Target, a DUF433 domain-containing protein from bacteria: MGQVTRITVDPNMCGGRPCIRGLRVRVKDVLEMLASGMTREEILKDFPYLETEDITATLEYAAMQVDHPILQAA
Binder, starting design, an 87-residue minibinder: PHPRSKAMERMSRRLIRESEAMIARVEGLLKSERARRRYAAARESLADMREFAADPRLDDIYLKGHMKHLHRLVRNLAEAIEEDARR

Computed backbone of the complex, before any changes:
């Protein structure tokens, strides 16, 4: 199960995009912050209602979303 | 539910106005892919912030986090514009 159960998808929030624990912080927001070079500590300072496990959850969710075979037409 | 403080309402409106002005000012100055990506991110965060500010169910804690996020994105955009201008 890991931390990924912290990710919620609610059509009435965030436009149905994956968010953290029903909060209006999207998985993409955290991933973009990390990609820009922000540390986990910096992210938690900016969003004090987030937890370290939430950041882990976004990474787990992203890994699951890209873990697909790529089928090629032959 | 806690009512949103008047100070937070005032701060969020000011940030939205300042961010709108900055984003509009730099629209014609986007030279690099980095600047364009940061412009798009800042615009998206601004739109979210407008929605959050208009939603009375969101309290000061939610607003403060997203205000910091928008402020950082606008700062990052300005830095990319300045860097492009020096190149």
């Amino acid at each position: 199960m890991g931390q990924v159960t912290r990710i919620t998808v609610d059509p009435n929030m965030c436009g149905g995009r994956p968010c953290i624990r029903g909060l209006r912080v999207r998985v993409k927001d955290v991933l973009e912050m990390l990609a820009s070079g922000m540390t986990r500590e910096e992210i938690l300072k900016d969003f004090p209602y987030l937890e370290t496990e939430d950041i882990t959850a976004t990474l787990e969710y992203a890994a699951m979303q890209v873990d697909h075979p790529i089928l090629q037409a032959a | 539910p806690h009512p949103r403080s008047k100070a937070m309402e005032r701060m969020s409106r000011r940030l939205i106005r300042e961010s709108e002005a900055m984003i509009a000012r730099v629209e014609g100055l986007l030279k690099s892919e980095r600047a364009r990506r940061r412009y798009a991110a800042a615009r998206e965060s601004l739109a979210d912030m407008r929605e959050f500010a208009a939603d009375p169910r969101l309290d000061d804690i939610y607003l403060k986090g997203h205000m910091k996020h928008l402020h950082r994105l606008v700062r990052n955009l300005a830095e990319a514009i300045e860097e492009d201008a020096r190149r």

The target patch of interest mixes charge with greasy surface. Its helices supply Lys28, Asp29, Glu32, Met33, Ser36 and Asp46. Its loops supply Cys14, Gly15, Arg24, Val25, Arg26, Met38, Phe47, Pro48 and Tyr49. Positive, negative and aromatic groups therefore sit close together, and a binder side chain has to suit its immediate neighbors.

The structures here are computed, and so is every shift in binding; nothing was measured. Each mutant is compared with the template, meaning the best design so far. Edits stay in the template only when the mutant is predicted to beat it.

## Mutant 1: Glu51Asp and Tyr62Leu

In what direction, if any, would Glu51Asp plus Tyr62Leu move binding to the target? Glu51 is on the binder's second helix and Tyr62 on its third. The starting design has no reliable placement on the target, so neither residue has contacts to describe.

Prediction: Upward, by a large margin. Both edits enter the template. Leu62 now rests against the target's Tyr49, while Asp51 touches nothing consistently. A plausible reading is that compact, greasy Leu suits this aromatic neighbor, though the two edits arrive together.

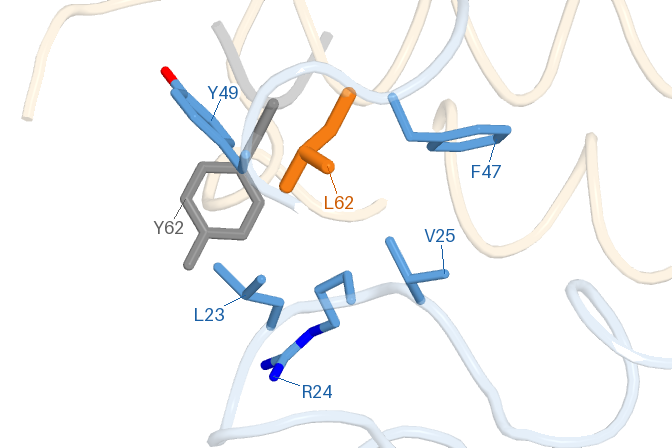
Tyr62Leu, drawn with target residues Leu23, Arg24, Val25, Phe47 and Tyr49; the old side chain is gray, the new one orange and the target blue. Throughout, dashed lines are the polar contacts of just the one model drawn; the text counts only contacts that most of the models share.

## Mutant 2: Asp51Glu and Arg57Glu

Would swapping the template for the Asp51Glu, Arg57Glu variant improve our hit against the target? Asp51 has no lasting contact. Arg57, in the loop before the third helix, sits near the target's Arg24, positive beside positive.

Prediction: Yes, an improvement, and both edits are kept. Glu51, the original residue restored, forms a salt bridge with the target's Arg17. Glu57 lies against Arg24, and the binder's Asp55 now does too. Replacing a like charge with an opposite one probably helps, but the contribution of each edit is not separated.

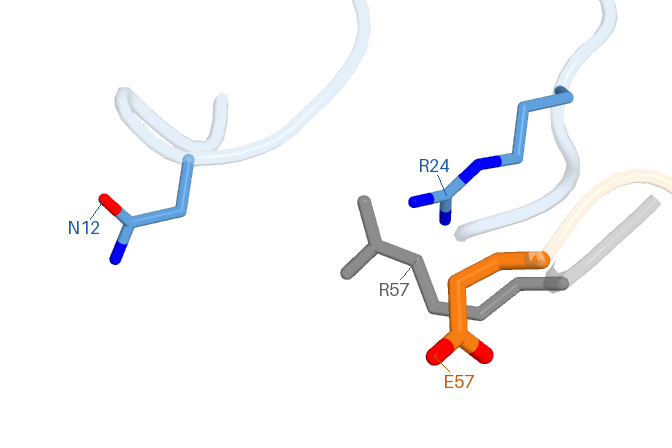
Arg57Glu, drawn with target residues Asn12 and Arg24.

## Mutant 3: Leu58Ile and Asp59Lys

I would appreciate it if you could let me know whether the Leu58Ile, Asp59Lys double edit tends to improve or spoil binding to the target. Both positions are in the same loop. Leu58 packs against Arg24; Asp59 hydrogen-bonds to Tyr49 and packs on it.

Prediction: It tends to spoil it, badly, so the template is unchanged. Ile58 still covers Arg24 and Lys59 still leans on Tyr49, but the hydrogen bond is gone. Phe52 even gains contacts with Arg26 and Asp29. Losing that hydrogen bond is the likeliest cause the contacts offer.

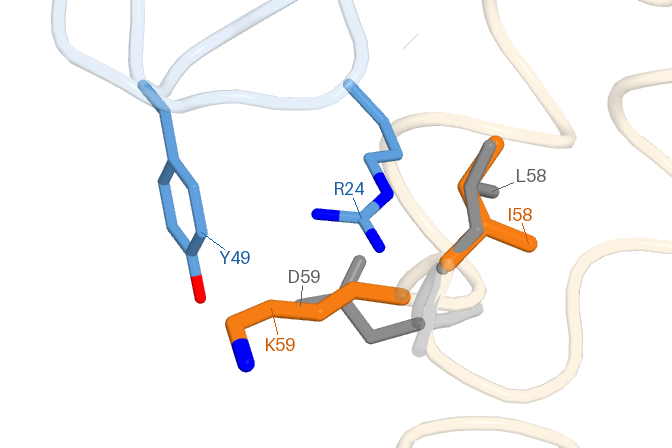
Leu58Ile and Asp59Lys, drawn with target residues Arg24 and Tyr49.

## Mutant 4: Glu44Leu and Asn76Phe

Is binding impaired by Glu44Leu together with Asn76Phe? Glu44, on the second helix, packs on Lys28 and forms a salt bridge with it, but also sits near the like-charged Glu32. Asn76, on the third helix, only grazes Ser36.

Prediction: No, it's preserved. The mutant comes out level with the template, which stays as it is. Leu44 has no steady contact, and Phe76 grazes Ser36 much as Asn did. Perhaps the lost attraction to Lys28 is offset by relief from the repulsion near Glu32.

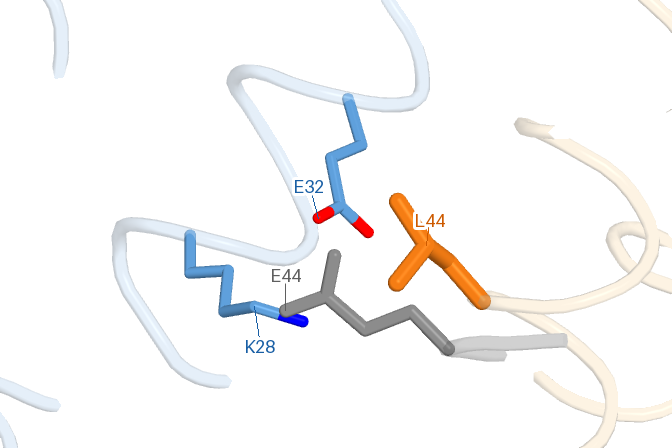
Glu44Leu, drawn with target residues Lys28 and Glu32.

## Mutant 5: Ala7Arg, Ile16Arg and Glu33Pro

I would be grateful to learn whether the Ala7Arg, Ile16Arg, Glu33Pro variant is expected to keep, gain or lose binding to the target. Ala7 and Ile16 are on the first helix and Glu33 on the second. None has a steady target contact.

Prediction: Likely to keep it. The result is about even, and the edits are not carried forward. The new residues make no steady contact either; the one change is that Phe52 now packs on Arg26. Little effect is what one would expect from positions away from the interface.

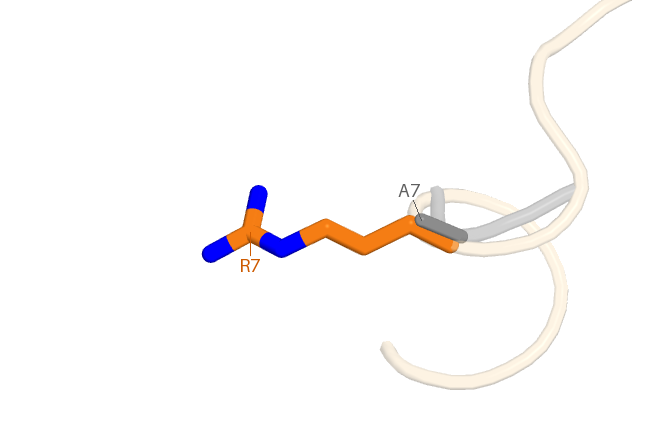
Ala7Arg, with no target residue close enough to be drawn.

## Mutant 6: Glu44Asp, Asp59Trp and Leu62Val

True or false: relative to the template, Glu44Asp, Asp59Trp and Leu62Val together would favor binding to the target. Glu44 has its salt bridge with Lys28, Asp59 its hydrogen bond to Tyr49, and Leu62 packs on Arg24 and Tyr49.

Prediction: False; the trio would disfavor binding, by a wide margin, and the template stands. The model no longer finds a dependable placement, so there are no new contacts to read. Trp cannot offer Asp's negative charge, and Val is smaller than Leu, but which edit matters most is unresolved.

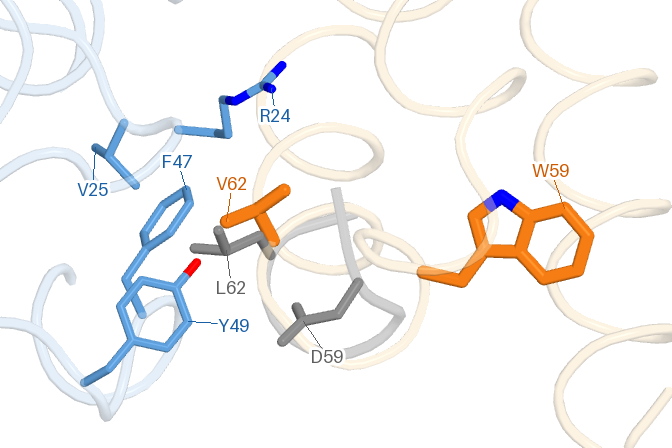
Asp59Trp and Leu62Val, drawn with target residues Arg24, Val25, Phe47 and Tyr49.

## Mutant 7: Asp48Ser and Phe52Glu

In what direction, if any, would Asp48Ser plus Phe52Glu move binding to the target? Both residues are on the second helix. Asp48 packs on Arg26 and forms salt bridges with Arg26 and Lys28, despite having Asp29 and Glu32 nearby. Phe52 lightly touches Arg24, Arg26 and Asp29.

Prediction: Downward, plainly, and neither edit is kept. Ser48 manages a hydrogen bond to Arg26 but no salt bridge. Glu52 ends up near Asp29, negative beside negative. Weaker charge pairing probably contributes, with the shares of the two edits unknown.

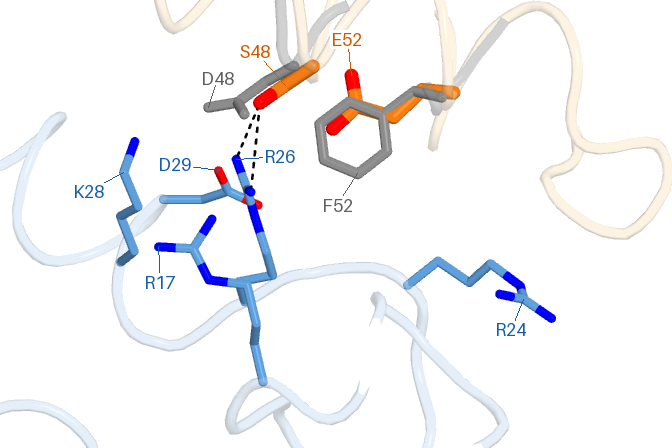
Asp48Ser and Phe52Glu, drawn with target residues Arg17, Arg24, Arg26, Lys28 and Asp29.

## Mutant 8: Gly28Pro, Leu73Arg and Ala80Glu

Would swapping the template for the Gly28Pro, Leu73Arg, Ala80Glu variant improve our hit against the target? Gly28 is in a loop, and Leu73 and Ala80 are on the third helix. Only Leu73 comes near the target, brushing Ser36.

Prediction: Yes, an improvement, and all three edits join the template. Arg73 packs on Glu32 and forms a salt bridge with it; Pro28 and Glu80 touch nothing steadily. Nearby, His69 gains a hydrogen bond to Glu32 and Leu62 reaches Phe47, while Glu44 and Asp48 lose some packing. The new charge pair is the likeliest source of the gain, though this mutant does not isolate it.

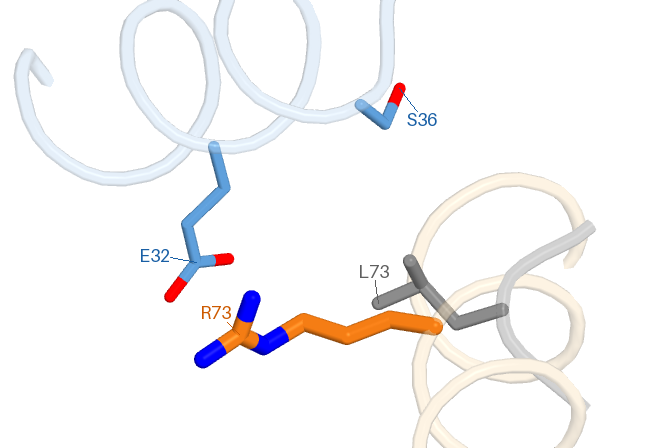
Leu73Arg, drawn with target residues Glu32 and Ser36.

## Mutant 9: Asp59Asn and Arg73Glu

I would appreciate it if you could let me know whether the Asp59Asn, Arg73Glu double edit tends to improve or spoil binding to the target. Asp59 holds Tyr49 through a hydrogen bond and packing. Arg73 holds Glu32 through its salt bridge.

Prediction: It tends to spoil it, severely, and the template is unchanged. Asn59 just grazes Tyr49, and Glu73 just grazes Ser36. Leu62 loses Phe47 and His69 stops packing on Glu32. Reversing the charge at 73 removes the attraction to Glu32, which probably hurts, as may the weaker hold on Tyr49.

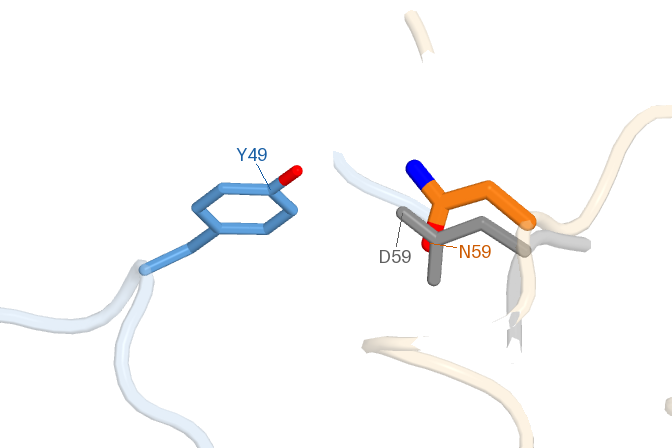
Asp59Asn, drawn with target residue Tyr49.

## Mutant 10: Ile16Arg and Asn76Asp

Is binding impaired by Ile16Arg together with Asn76Asp? Ile16 is on the first helix and Asn76 on the third. Neither has a steady contact with the target.

Prediction: Not at all; it's enhanced, and both edits are carried forward. Yet Arg16 and Asp76 make no steady contact themselves. The one gain is Asp55 packing on Arg24 again. The contacts do not really explain this improvement.

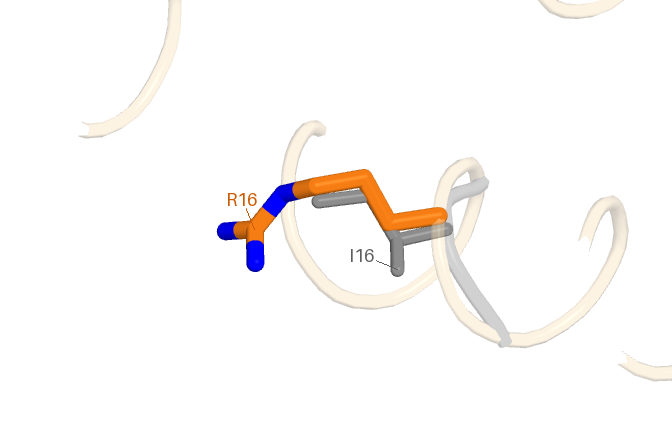
Ile16Arg, with no target residue close enough to be drawn.

## Mutant 11: Asp48Glu and Gly65Asn

I would be grateful to learn whether the Asp48Glu, Gly65Asn variant is expected to keep, gain or lose binding to the target. Asp48 still packs on Arg26 and pairs with Arg26 and Lys28, with Glu32 close by. Gly65, on the third helix, brushes Asp46 and Phe47.

Prediction: Likely to lose binding, and by a lot; the template stays. On paper little is missing. Glu48 keeps every contact Asp had, and Asn65 adds a hydrogen bond to the backbone of Asp46 and packs on Asp46 and Phe47. Only Phe52's packing on Asp29 disappears. The contacts leave the size of this drop unexplained.

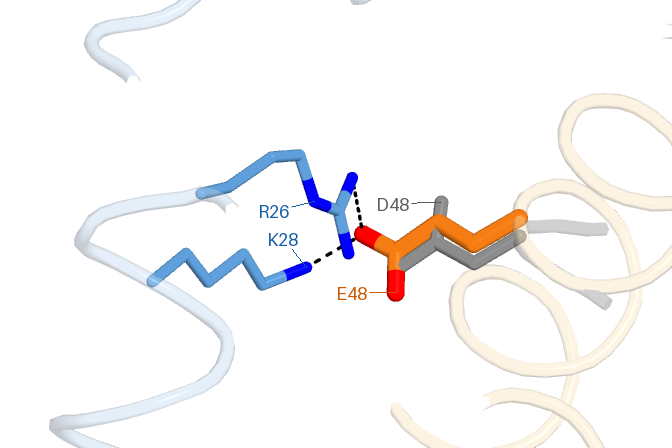
Asp48Glu, drawn with target residues Arg26 and Lys28.

## Mutant 12: Asp48Leu and Glu57Arg

True or false: relative to the template, Asp48Leu with Glu57Arg would favor binding to the target. Asp48 has its salt bridges to Arg26 and Lys28, and Glu57 packs on Arg24.

Prediction: False; it would disfavor binding, strongly, and neither edit is kept. Leu48 only skims Arg26. Arg57 still packs on Arg24, but with matching positive charge. Phe52 and Asp55 lose their packing, while His69 and Arg72 pick up new neighbors. Both edits remove a negative charge from a positive part of the target, a likely reason for the fall.

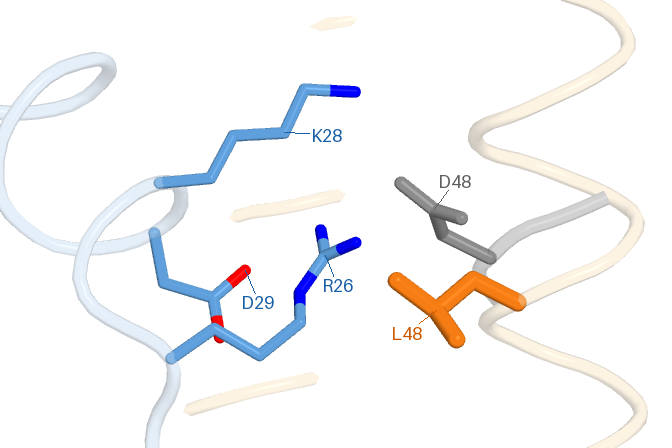
Asp48Leu, drawn with target residues Arg26, Lys28 and Asp29.

## Mutant 13: Asp48Met and Arg73Tyr

In what direction, if any, would Asp48Met plus Arg73Tyr move binding to the target? Asp48 pairs with Arg26 and Lys28, and Arg73 with Glu32.

Prediction: Downward, a long way, so the template holds. Met48 packs on Cys14 and Arg26, and Tyr73 packs on Glu32 with a hydrogen bond. Glu44 even finds a salt bridge with Arg26. But Phe52 leaves Arg26 and Asp29 for Arg24, and Leu62 loses Arg24. Two charged side chains give way to uncharged ones, and the replacement contacts probably do not make up for it.

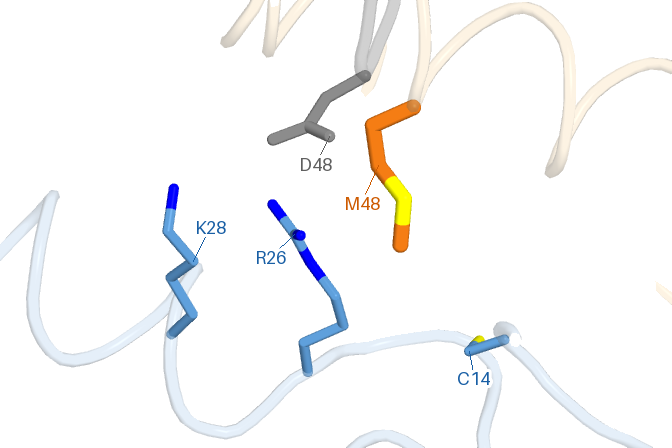
Asp48Met, drawn with target residues Cys14, Arg26 and Lys28.

## Mutant 14: Ile61Leu, His66Phe and His69Met

Would swapping the template for the Ile61Leu, His66Phe, His69Met variant improve our hit against the target? All three are on the third helix. Ile61 packs on Pro48 and Tyr49. His66 hydrogen-bonds to the backbone of Arg24 and packs on Asp29 and Phe47. His69 hydrogen-bonds to Glu32 and packs on Glu32 and Met33.

Prediction: No, a setback, and a large one; the template is unchanged. The model loses any trustworthy placement, so no new contacts can be described. Phe and Met are poor substitutes for His in hydrogen bonding, which may be why, though the three edits cannot be told apart.

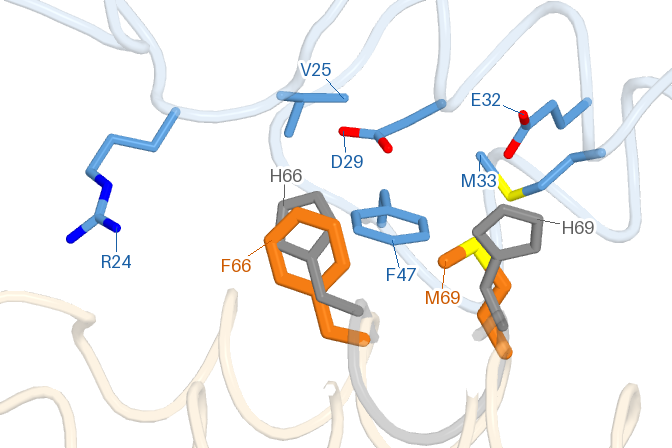
His66Phe and His69Met, drawn with target residues Arg24, Val25, Asp29, Glu32, Met33 and Phe47.

## Mutant 15: Glu51Leu, Ile61Leu and Gly65Pro

I would appreciate it if you could let me know whether the Glu51Leu, Ile61Leu, Gly65Pro triple edit tends to improve or spoil binding to the target. Glu51 now only skims Cys14 and Gly15, Ile61 packs on Pro48 and Tyr49, and Gly65 brushes Asp46 and Phe47.

Prediction: It tends to spoil it, clearly, and nothing is carried forward. Leu51 skims Arg26, Leu61 keeps Tyr49 but not Pro48, and Pro65 packs on Asp46 and Phe47. His69 loses its hydrogen bond to Glu32. That lost polar contact may matter more than the packing gained at 65.

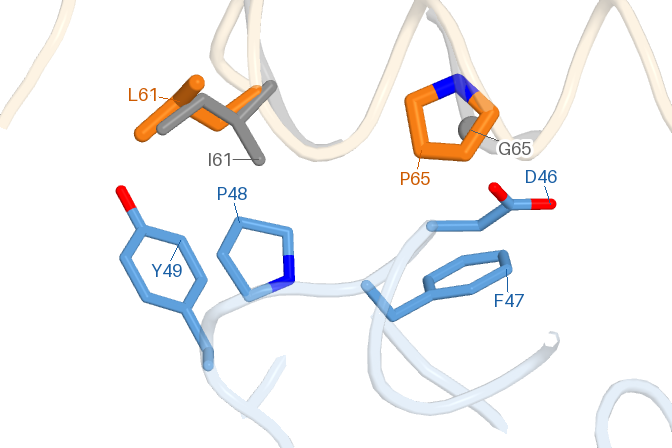
Ile61Leu and Gly65Pro, drawn with target residues Asp46, Phe47, Pro48 and Tyr49.

## Mutant 16: Lys6Arg and Arg73Leu

Is binding impaired by Lys6Arg together with Arg73Leu? Lys6, on the first helix, has no steady target contact. Arg73 packs on Glu32 and forms a salt bridge with it.

Prediction: Yes, impaired, and heavily, so the template stays. Arg6 touches nothing steadily, and Leu73 barely meets Glu32. Phe52, Leu62 and His69 each lose a packing contact. As position 6 is away from the interface and its charge is unchanged, the lost salt bridge at 73 is the likelier cause.

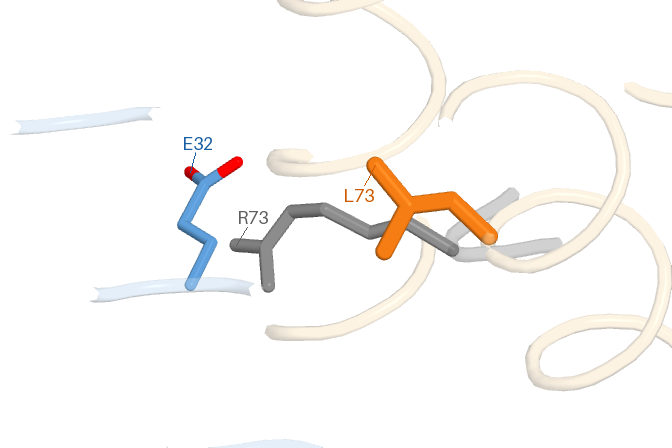
Arg73Leu, drawn with target residue Glu32.

## Mutant 17: Leu70Arg and Arg73Asn

I would be grateful to learn whether the Leu70Arg, Arg73Asn variant is expected to keep, gain or lose binding to the target. Leu70, on the third helix, grazes Glu32, while Arg73 pairs with it.

Prediction: Likely to lose binding, by a plain margin; neither edit is kept. Arg70 forms salt bridges with Asp29 and Glu32 but sits near the like-charged Arg26. Asn73 has no steady contact, His69 loses Glu32, and Lys68 loses its salt bridge with Asp46. Moving the positive charge from 73 to 70 apparently does not replace what is lost.

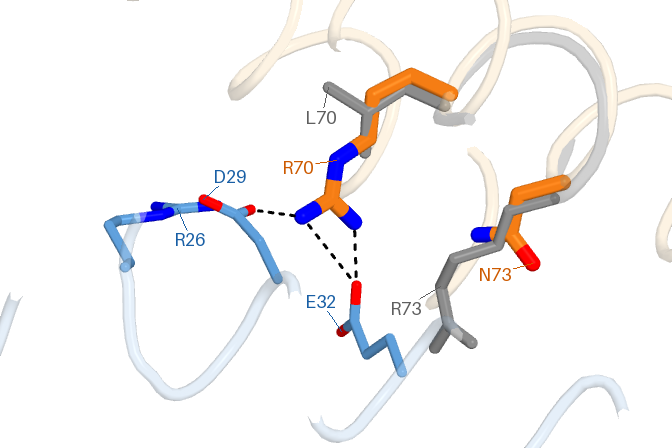
Leu70Arg and Arg73Asn, drawn with target residues Arg26, Asp29 and Glu32.

## Mutant 18: Glu9Ala and Leu62Tyr

True or false: relative to the template, Glu9Ala with Leu62Tyr would favor binding to the target. Glu9, on the first helix, has no steady contact. Leu62 packs on Arg24, Phe47 and Tyr49.

Prediction: False; it would disfavor binding, by a large amount, and the template remains. Tyr62 packs on Val25, Phe47, Pro48 and Tyr49 and hydrogen-bonds to the backbone of Tyr49. Glu57 also gains a salt bridge with Arg24. However, Asp59 loses all hold on Tyr49, and Asp55 its packing on Arg24. The bulkier Tyr probably costs its neighbors more than it adds.

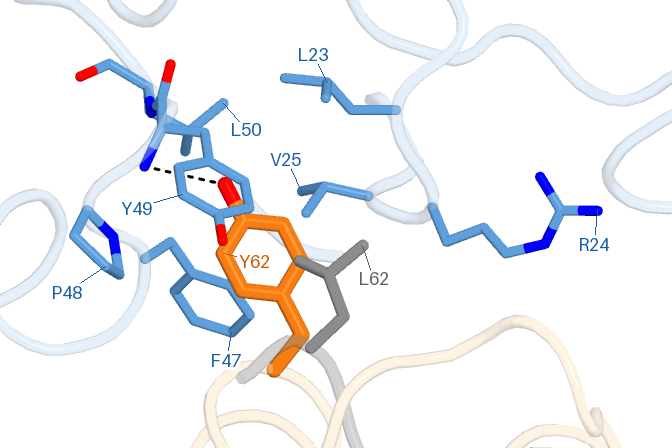
Leu62Tyr, drawn with target residues Leu23, Arg24, Val25, Phe47, Pro48, Tyr49 and Leu50.

## Mutant 19: Ser19Ala and Glu57Gly

In what direction, if any, would Ser19Ala plus Glu57Gly move binding to the target? Ser19, on the first helix, has no steady contact. Glu57 packs on Arg24.

Prediction: No direction; it stays put, and so does the template. Ala19 touches nothing steadily, and Gly57, with no side chain to offer, just grazes Arg24. Other binder residues also cover Arg24, which may be why Glu57 can be spared.

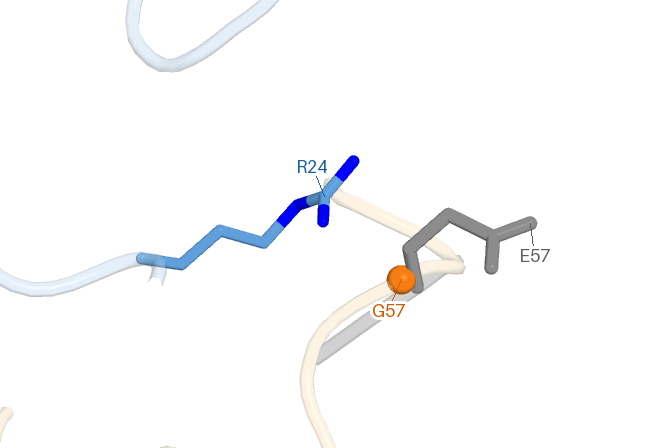
Glu57Gly, drawn with target residue Arg24.

## What this target wants from a binder

The best design is the template as it stands after mutant 10, and it is predicted to bind far better than the start. It carries Ile16Arg, Gly28Pro, Arg57Glu, Tyr62Leu, Leu73Arg, Asn76Asp and Ala80Glu.

Final design: PHPRSKAMERMSRRLRRESEAMIARVEPLLKSERARRRYAAARESLADMREFAADPELDDILLKGHMKHLHRRVRDLAEEIEEDARR

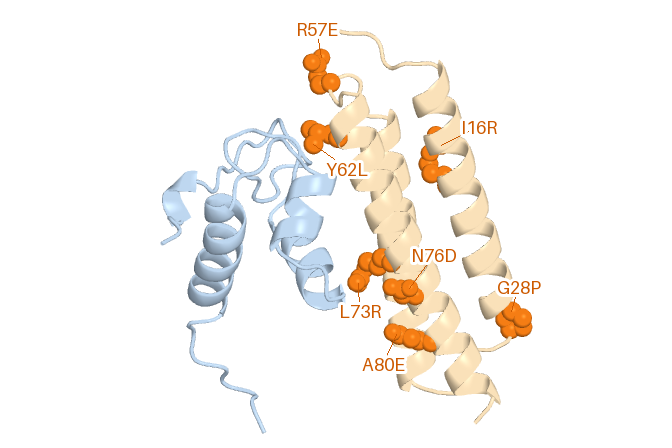
The whole final complex, with the target pale blue, the binder pale orange, and side chains that differ from the start as orange spheres.

The predictions favor matching charge to each part of the patch. Near Arg26 and Lys28, they favor Asp at 48: Ser, Glu, Leu and Met all appear in losing mutants, though always beside another edit. Near Glu32, they favor Arg at 73. Leu, Glu, Tyr and Asn all do worse there, and the Leu case is the cleanest, since its partner edit lies off the interface.

Around Tyr49, they favor Asp at 59, where Lys, Asn and Trp all accompany large losses, and Leu at 62, where Tyr looks too big and Val may be too small. Ile61 and the two histidines, 66 and 69, also appear worth keeping, on thinner evidence because their edits came in groups.

Some positions are more forgiving. Glu57 can become Gly at little predicted cost, but Arg there puts like charges together at Arg24. Glu44 can become Leu without a predicted penalty, despite losing a salt bridge. Edits far from the target often change little, although mutant 10 improves for reasons its contacts do not show.

What to avoid, then, is positive charge facing Arg24, negative charge facing Asp29 or Glu32, and bulk that pushes good neighbors aside. A new contact is not enough by itself: several mutants gain contacts and are still predicted to bind worse.